# Reshaping a nanobody against a bacterial HxlR-type protein

A helical surface that mixes a few hydrophobic side chains with glutamines and charged residues poses an awkward problem. A binder must cover the greasy parts while leaving the polar groups either in water or paired with a hydrogen-bond partner. The site here is such a surface, on a bacterial HTH hxlR-type domain-containing protein.

Target sequence: MQSHDCRAVSAILQRIGDKWSVLIIQRLGEGPRRFNEIKRIIGGISQRMLTLTLRNLERDGLVSRTVTPTVPPRVDYALTELGRDLLIPVSALGQWAIQHTPCIEAARARFDASEAAETPQQDRVSAG

Starting nanobody: QVQLVESGGGLVQAGGSLRLSCAASGSIDNAFAVGWYRQAPGKQRELVAAIIIGAGTKYADSVKGRFTLSRDNAKNTVYLQMNSLKPEDTAVYYCNVNKDRSYWGQGTQVTVSS

The predicted pose of the binder on its target:
């Protein structure tokens, strides 16, 4: 296992650990979009968070930003060739998660029940 | 918070058809996935069909060609058209919306008699 392969793995793990990055990549897989279109279809993302996330994706070479010099300027975001290539494993991971949702939820429930039995609520500080 | 209400289940002869509907109390436009799962007695709940952003529609192999998943975002409703039903399709069918968390309906019984 080559150590320089860890940088590529680390970059992908950062993106798949960031819910906004994953959702943006998947939505841009459907085609280029303007900033406000992305904000609307993602839902629940603030303008600040969307700006930061798109900047990070651009910095990583996964998203391109194209400015058309209209009045006002038109800005479109799209997946790069690298971003589209990343969509393949991201899409497969999403499909896996959806297929196995019942199993994952059952496992979480068993774990949470076991944790409650092993770590009872601590004694509360008496107000007395 | 999204509440899901399934309808359209019932008893049907083998070879027949049913259409399941799932009405959501809130928007499903921005859901990561919407779809249907089923659970037969004594078995684990399994995916039947889901629309997944960036991946299109995924069907279980056992229902491909017979079931069609669709959605109407204006009505916040997900539909499962089930044709050529078999006794093996007998199960409780659950609607699921995966959004900020996983939301489940209460389920609707589908019984296919031979």
């Amino acid at each position: 296992m080559q150590s320089h392969d860890c940088r590529a793995v680390s970059a992908i793990l950062q993106r798949i650990g960031d819910k906004w990055s994953v959702l943006i990549i998947q939505r841009l897989g459907e085609g280029p979009r303007r900033f406000n279109e992305i904000k609307r279809i993602i839902g629940g993302i603030s303008q600040r968070m969307l700006t930061l996330t798109l900047r990070n994706l651009e910095r990583d070479g996964l998203v391109s930003r194209t400015v058309t010099p209209t009045v006002p300027p038109r800005v479109d975001y799209a997946l790069t060739e690298l971003g589209r290539d990343l969509l393949i494993p991201v899409s497969a991971l999403g499909q896996w998660a959806i297929q196995h949702t019942p199993c994952i939820e059952a496992a979480r429930a068993r774990f949470d029940a076991s944790e409650a039995a092993e770590t009872p609520q601590q004694d509360r500080v008496s107000a007395g | 918070q999204v509440q899901l209400v399934e309808s359209g289940g019932g008893l049907v002869q083998a070879g027949g058809s049913l259409r399941l509907s799932c009405a959501a109390s809130g928007s499903i436009d921005n859901a990561f996935a919407v779809g249907w799962y089923r659970q037969a007695p004594g078995k684990q709940r399994e995916l039947v069909a889901a629309i997944i952003i960036g991946a299109g529609t995924k069907y279980a192999d056992s229902v491909k060609g017979r079931f069609t998943l669709s959605r109407d975002n204006a009505k916040n409703t997900v539909y499962l058209q089930m044709n050529s039903l078999k006794p093996e399709d007998t199960a409780v069918y659950y609607c699921n919306v995966n959004k900020d968390r996983s939301y489940w309906g209460q389920g609707t019984q589908v019984t296919v008699s031979s």

All structures and outcomes here are predictions about the interface, with no experiment behind them. Numbering runs sequentially along each chain and follows no antibody scheme.

In the starting model, the nanobody's CDR1 and CDR2 loops meet target Q26, R27 and the helix bearing Q95 and I98. Its framework and CDR3 extend the contact toward target P102 and E105. Each step applies swaps to the template, the best design so far, and they carry forward only if the variant comes out ahead.

## Step 1

I52→V/I53→L/N98→G comes out far behind in the prediction. In the template, binder I52 and N98 both rest on target I98, while binder I53 lies against target Q26 and R27. The variant cannot be placed reliably, so its contacts cannot show which swap does the damage.

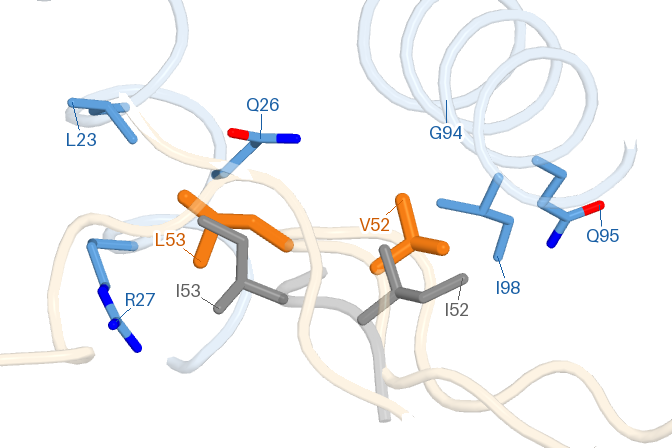
I53→L and I52→V near target Q26, R27, Q95 and I98, with old side chains gray, new ones orange and target residues blue. Each close-up shows one of several predicted models, with close polar atoms joined by dashes; the discussion ignores those that don't recur across predictions.

## Step 2

With K58→Y, computed binding goes down. The lysine lies along target Q99, whereas the tyrosine leans on target Q95, and binder F32 picks up target Q26. A rigid ring may fit this polar edge less easily than a flexible chain.

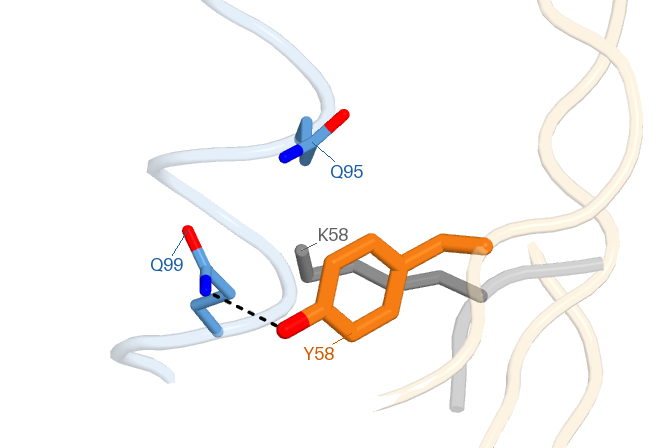
K58→Y beside target Q95 and Q99.

## Step 3

D29→M/I53→V/S102→T falls behind in the prediction. Hydrogen bonds from the binder's D29 backbone to target R27, and from its S102 to target E105, give way to glancing contacts. Valine still reaches target Q26 and R27. The lost bonds are a plausible cause, though no swap is isolated.

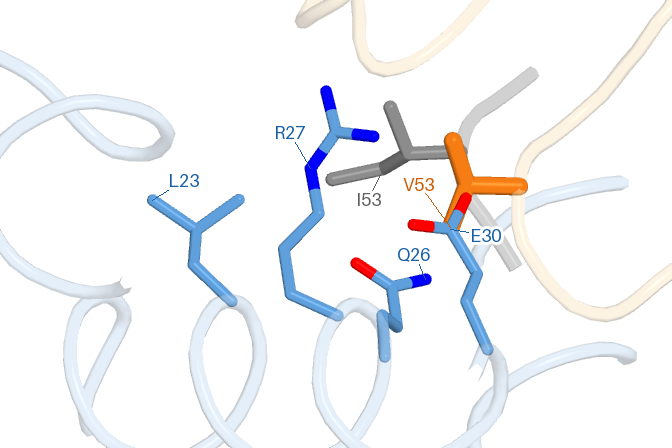
I53→V among target L23, Q26, R27 and E30.

## Step 4

Computed binding drops with F32→V/I52→F/A55→M. Binder position 32 leaves target G94 and I98 for L23, the new F52 ring takes up those contacts, and binder M55 spans target S91 and Q95. Binder A33 and L47 both lose target I98, suggesting that the redistributed bulk disturbs the fit around it.

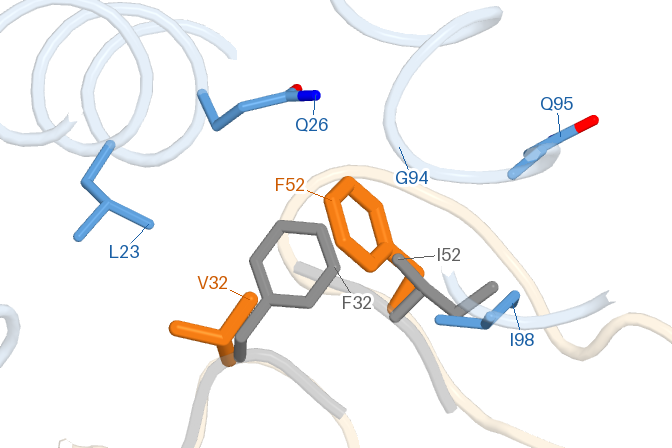
I52→F and F32→V with target L23, Q26, G94, Q95 and I98.

## Step 5

I52→P sends computed binding sharply down. Proline keeps target I98 but gives up Q95. Binder F32 also leaves target G94 and I98, and binder G54 loses its backbone hydrogen bond to target S91. Proline restricts the backbone and lacks an amide hydrogen, so it may distort CDR2.

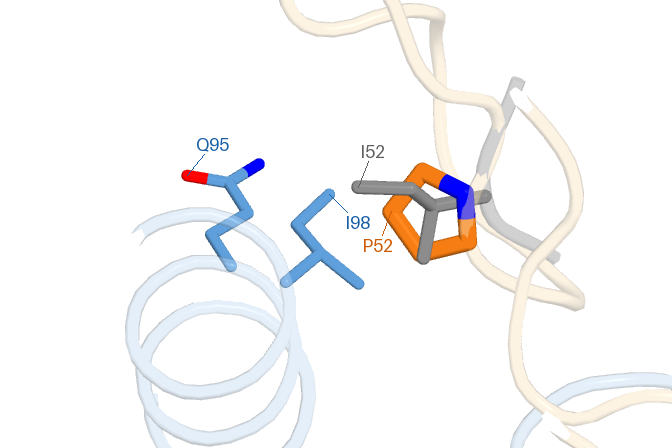
I52→P next to target Q95 and I98.

## Step 6

The prediction puts I52→L/I53→V/G54→S behind the template. Leucine and valine retain their predecessors' partners, while serine replaces glycine's bond to target S91 with one to the target's Q26 backbone and touches L87. Yet binder F32, A33 and N98 all lose target I98, which may outweigh the additions.

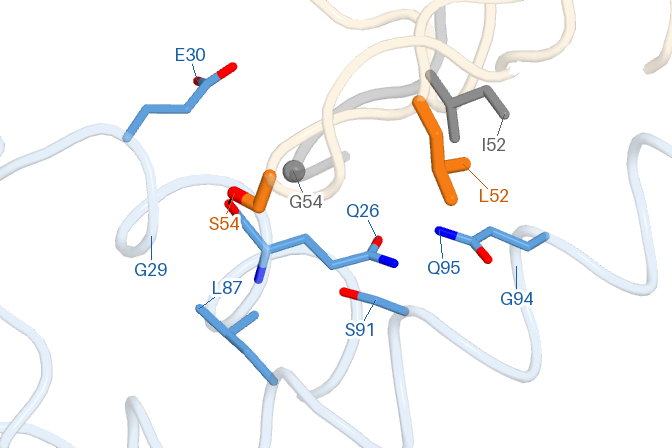
G54→S and I52→L near target Q26, L87, S91, G94 and Q95.

## Step 7

A33→I lands far behind in the prediction. Alanine's methyl group sits directly against target I98, and with isoleucine no dependable complex emerges. There is probably no room for a larger, branched side chain, however well its chemistry matches.

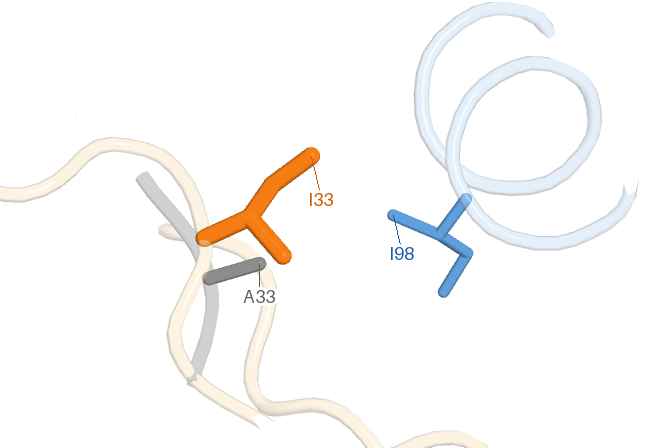
A33→I facing target I98.

## Step 8

After F32→N/A33→L/I53→V, computed binding falls steeply. The template's F32 and A33 both touch target I98, and its I53 meets target Q26 and R27; the variant's placement is uncertain. Crowding at binder position 33 would echo step 7, but losing the ring could matter too.

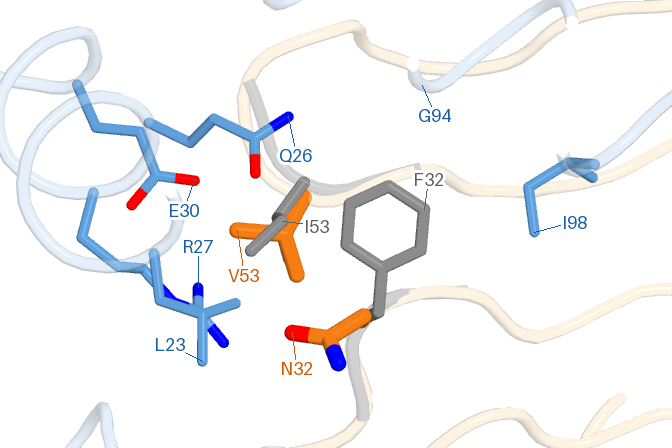
F32→N and I53→V, laid onto the template's pose, near target Q26, R27, G94 and I98.

## Step 9

F32→Y comes out ahead in the prediction and becomes the template. The ring keeps target G94 and I98, adds contact with L23 and Q26, and hydrogen-bonds to Q26. Binder A31 gains a backbone bond to target R27, although binder L47 loses target I98. Tyrosine seems to suit this mixed surface because its ring covers nonpolar atoms while its hydroxyl can pair with glutamine.

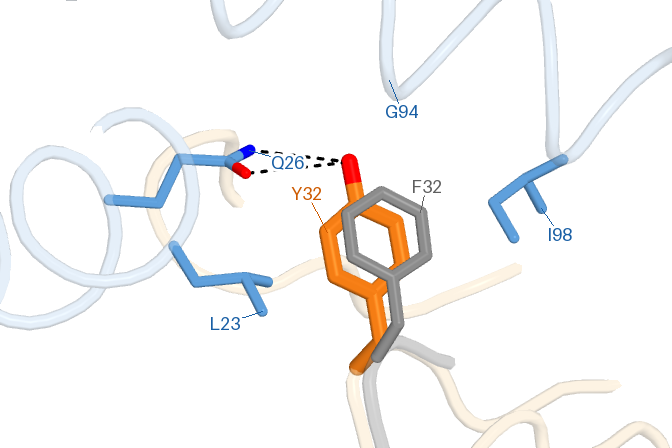
F32→Y among target L23, Q26, G94 and I98.

## Step 10

On the new template, A50→G lowers computed binding. Both residues only graze target I98, so the effect looks indirect. Binder L47 regains target I98, but CDR1 loses packing against target I41 and Q26, along with the bond from its A31 to target R27. Glycine's flexibility may loosen the loops' support.

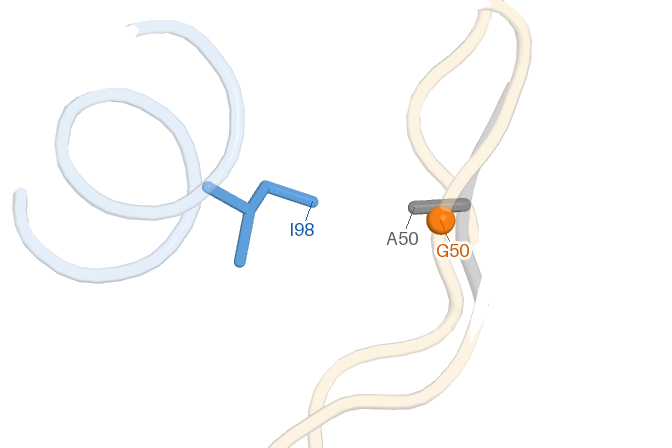
A50→G near target I98.

## Step 11

S102→Y comes out behind in the prediction. Serine's hydrogen bond to target E105 is replaced by a ring lying against T101 and E105. A carboxylate probably gains more from a well-placed donor than from extra surface contact, consistent with step 3.

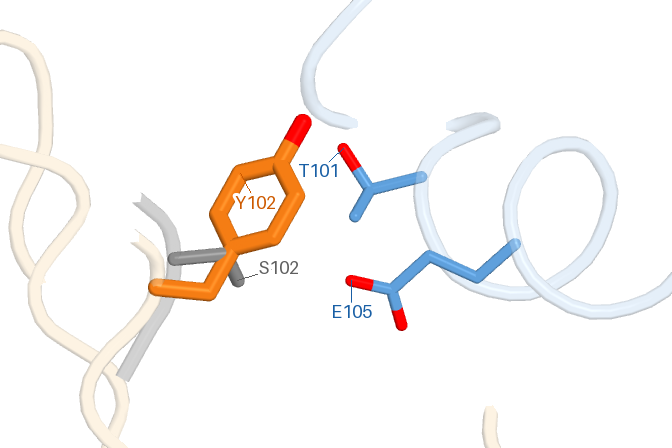
S102→Y beside target T101 and E105.

## Step 12

K58→S leaves computed binding about level, so the template keeps its lysine. That lysine touches target Q95 and Q99, while serine finds no lasting partner. Those contacts appear dispensable, though binder L47 regaining target I98 may compensate.

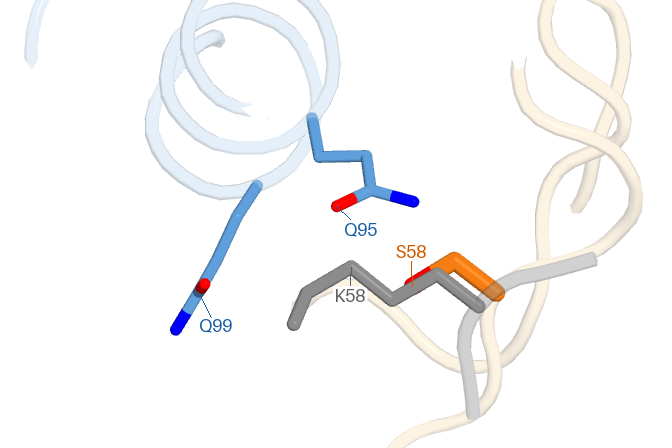
K58→S with target Q95 and Q99.

## Step 13

Computed binding goes down with Y32→Q. Glutamine retains target L23 but loses G94, I98 and Q26, hydrogen bond included. Polarity alone seems insufficient: the ring probably both fills the space and positions the hydroxyl.

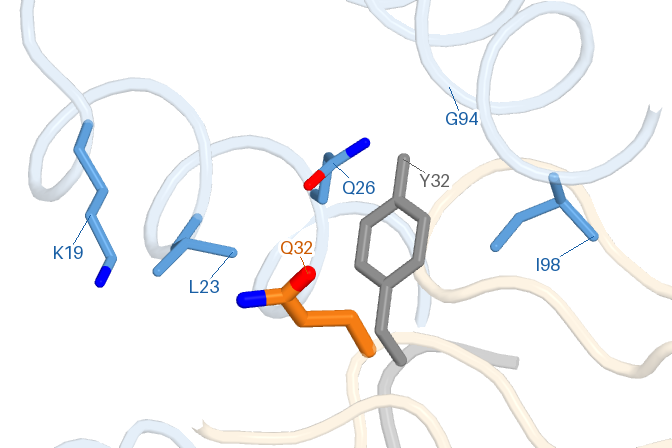
Y32→Q near target L23, Q26, G94 and I98.

## Step 14

With N30→D/A31→W/A55→Y, computed binding goes up, and all three swaps join the template. Binder Y55 keeps alanine's contact with target Q95 and adds a hydrogen bond to it. Binder D30 stays against target I41 but drops its backbone bond to R27, whereas binder W31 preserves its own. The backbone of binder G54 switches from target S91 to E30.

Another tyrosine paired with glutamine is an appealing explanation, but the gain belongs to the group as a whole.

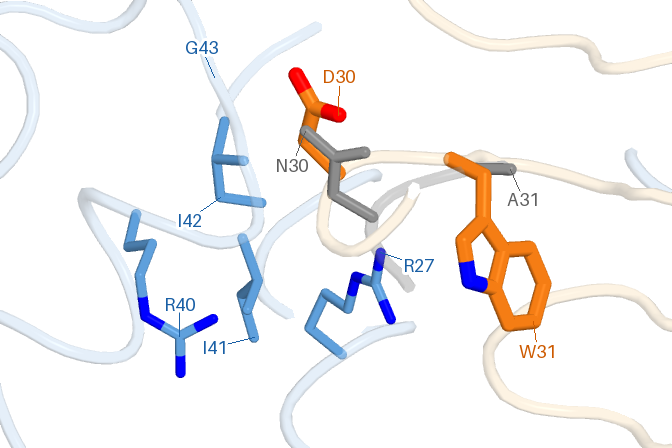
N30→D and A31→W near target R27, R40, I41 and I42.

## Step 15

I53→N/K58→H/S102→D ends up far behind in the prediction. The original residues meet target Q26 and R27, Q95 and Q99, and E105, respectively, but the variant yields no trustworthy arrangement to compare. Aspartate might repel target E105, and asparagine might sacrifice isoleucine's nonpolar packing.

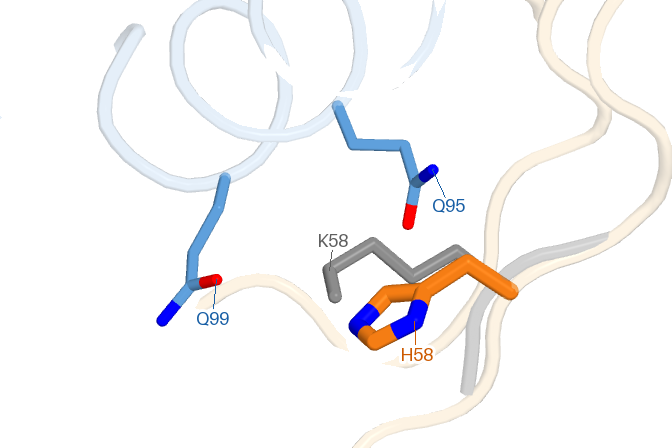
K58→H, laid onto the template's pose, beside target Q95 and Q99.

## Step 16

Computed binding plunges with I52→R. Isoleucine nestles against target Q95 and I98, while the arginine variant has no convincing docked position. Burying a long, charged side chain beside a hydrophobic residue is probably costly.

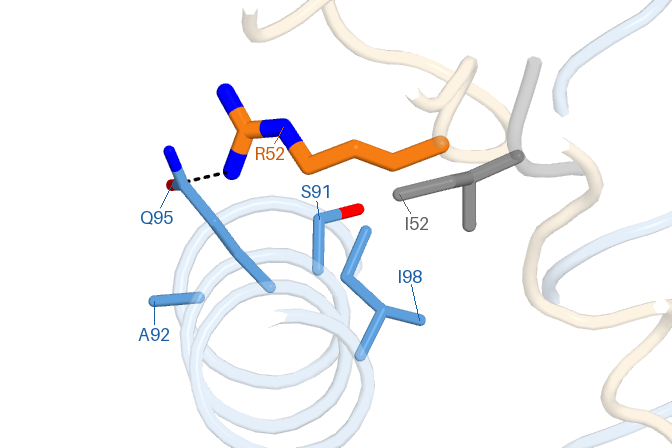
I52→R near target S91, A92, Q95 and I98.

## Step 17

I53→T comes out far behind in the prediction. Threonine keeps target R27 and hydrogen-bonds to E30, but loses isoleucine's packing and backbone bond with Q26. Binder D29 and G54 also lose backbone bonds, though binder D30 gains one. The new polar contacts apparently cannot replace isoleucine's larger nonpolar surface.

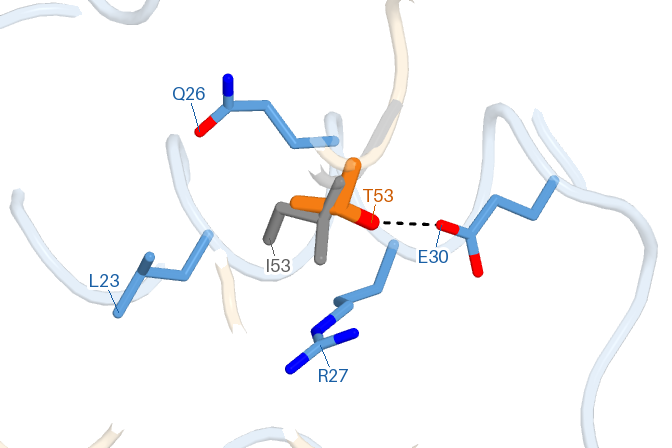
I53→T among target L23, Q26, R27 and E30.

## What this target wants from a binder

The best design comes from step 14 and carries N30→D/A31→W/F32→Y/A55→Y. It comes out far ahead of the start in the prediction, with a confidently modelled interface.

Final nanobody: QVQLVESGGGLVQAGGSLRLSCAASGSIDDWYAVGWYRQAPGKQRELVAAIIIGYGTKYADSVKGRFTLSRDNAKNTVYLQMNSLKPEDTAVYYCNVNKDRSYWGQGTQVTVSS

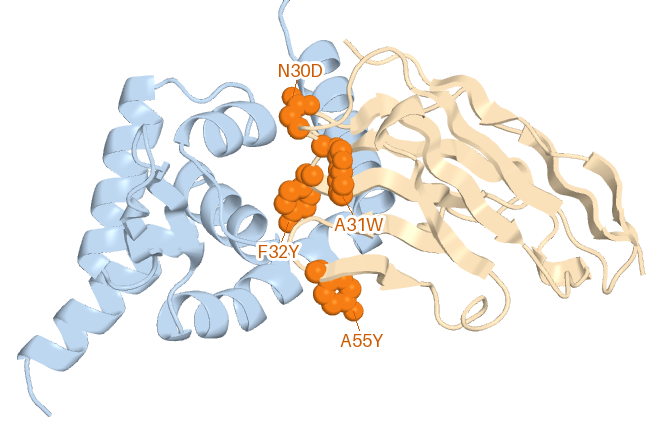
The whole final complex, with the target pale blue, the binder pale orange and side chains that differ from the start as orange spheres.

The predictions favor a close fit around target I98, supplied by a small A33, an aliphatic I52 and an aromatic Y32 on the binder, with help from its L47 and N98. Tyrosine at position 32, which also hydrogen-bonds to target Q26, is the only swap shown to raise computed binding alone. Binder I53 supplies nonpolar bulk against target Q26 and R27.

Around this core, they favor polar partners. Binder D29 forms a salt bridge with target R40, the CDR1 backbone bonds to target R27, and binder S102 and W104 bond to target E105. The framework's Y37 and R45 cover target P102. Binder D30, W31 and Y55 are favored as a set, while position 58 accepts lysine or serine.

On the binder, the predictions argue against proline or arginine at 52, threonine at 53, added bulk at 33, losing the ring at 32, glycine at 50, and tyrosine at 58 or 102. They favor adding hydrogen bonds while preserving the nonpolar packing already in place.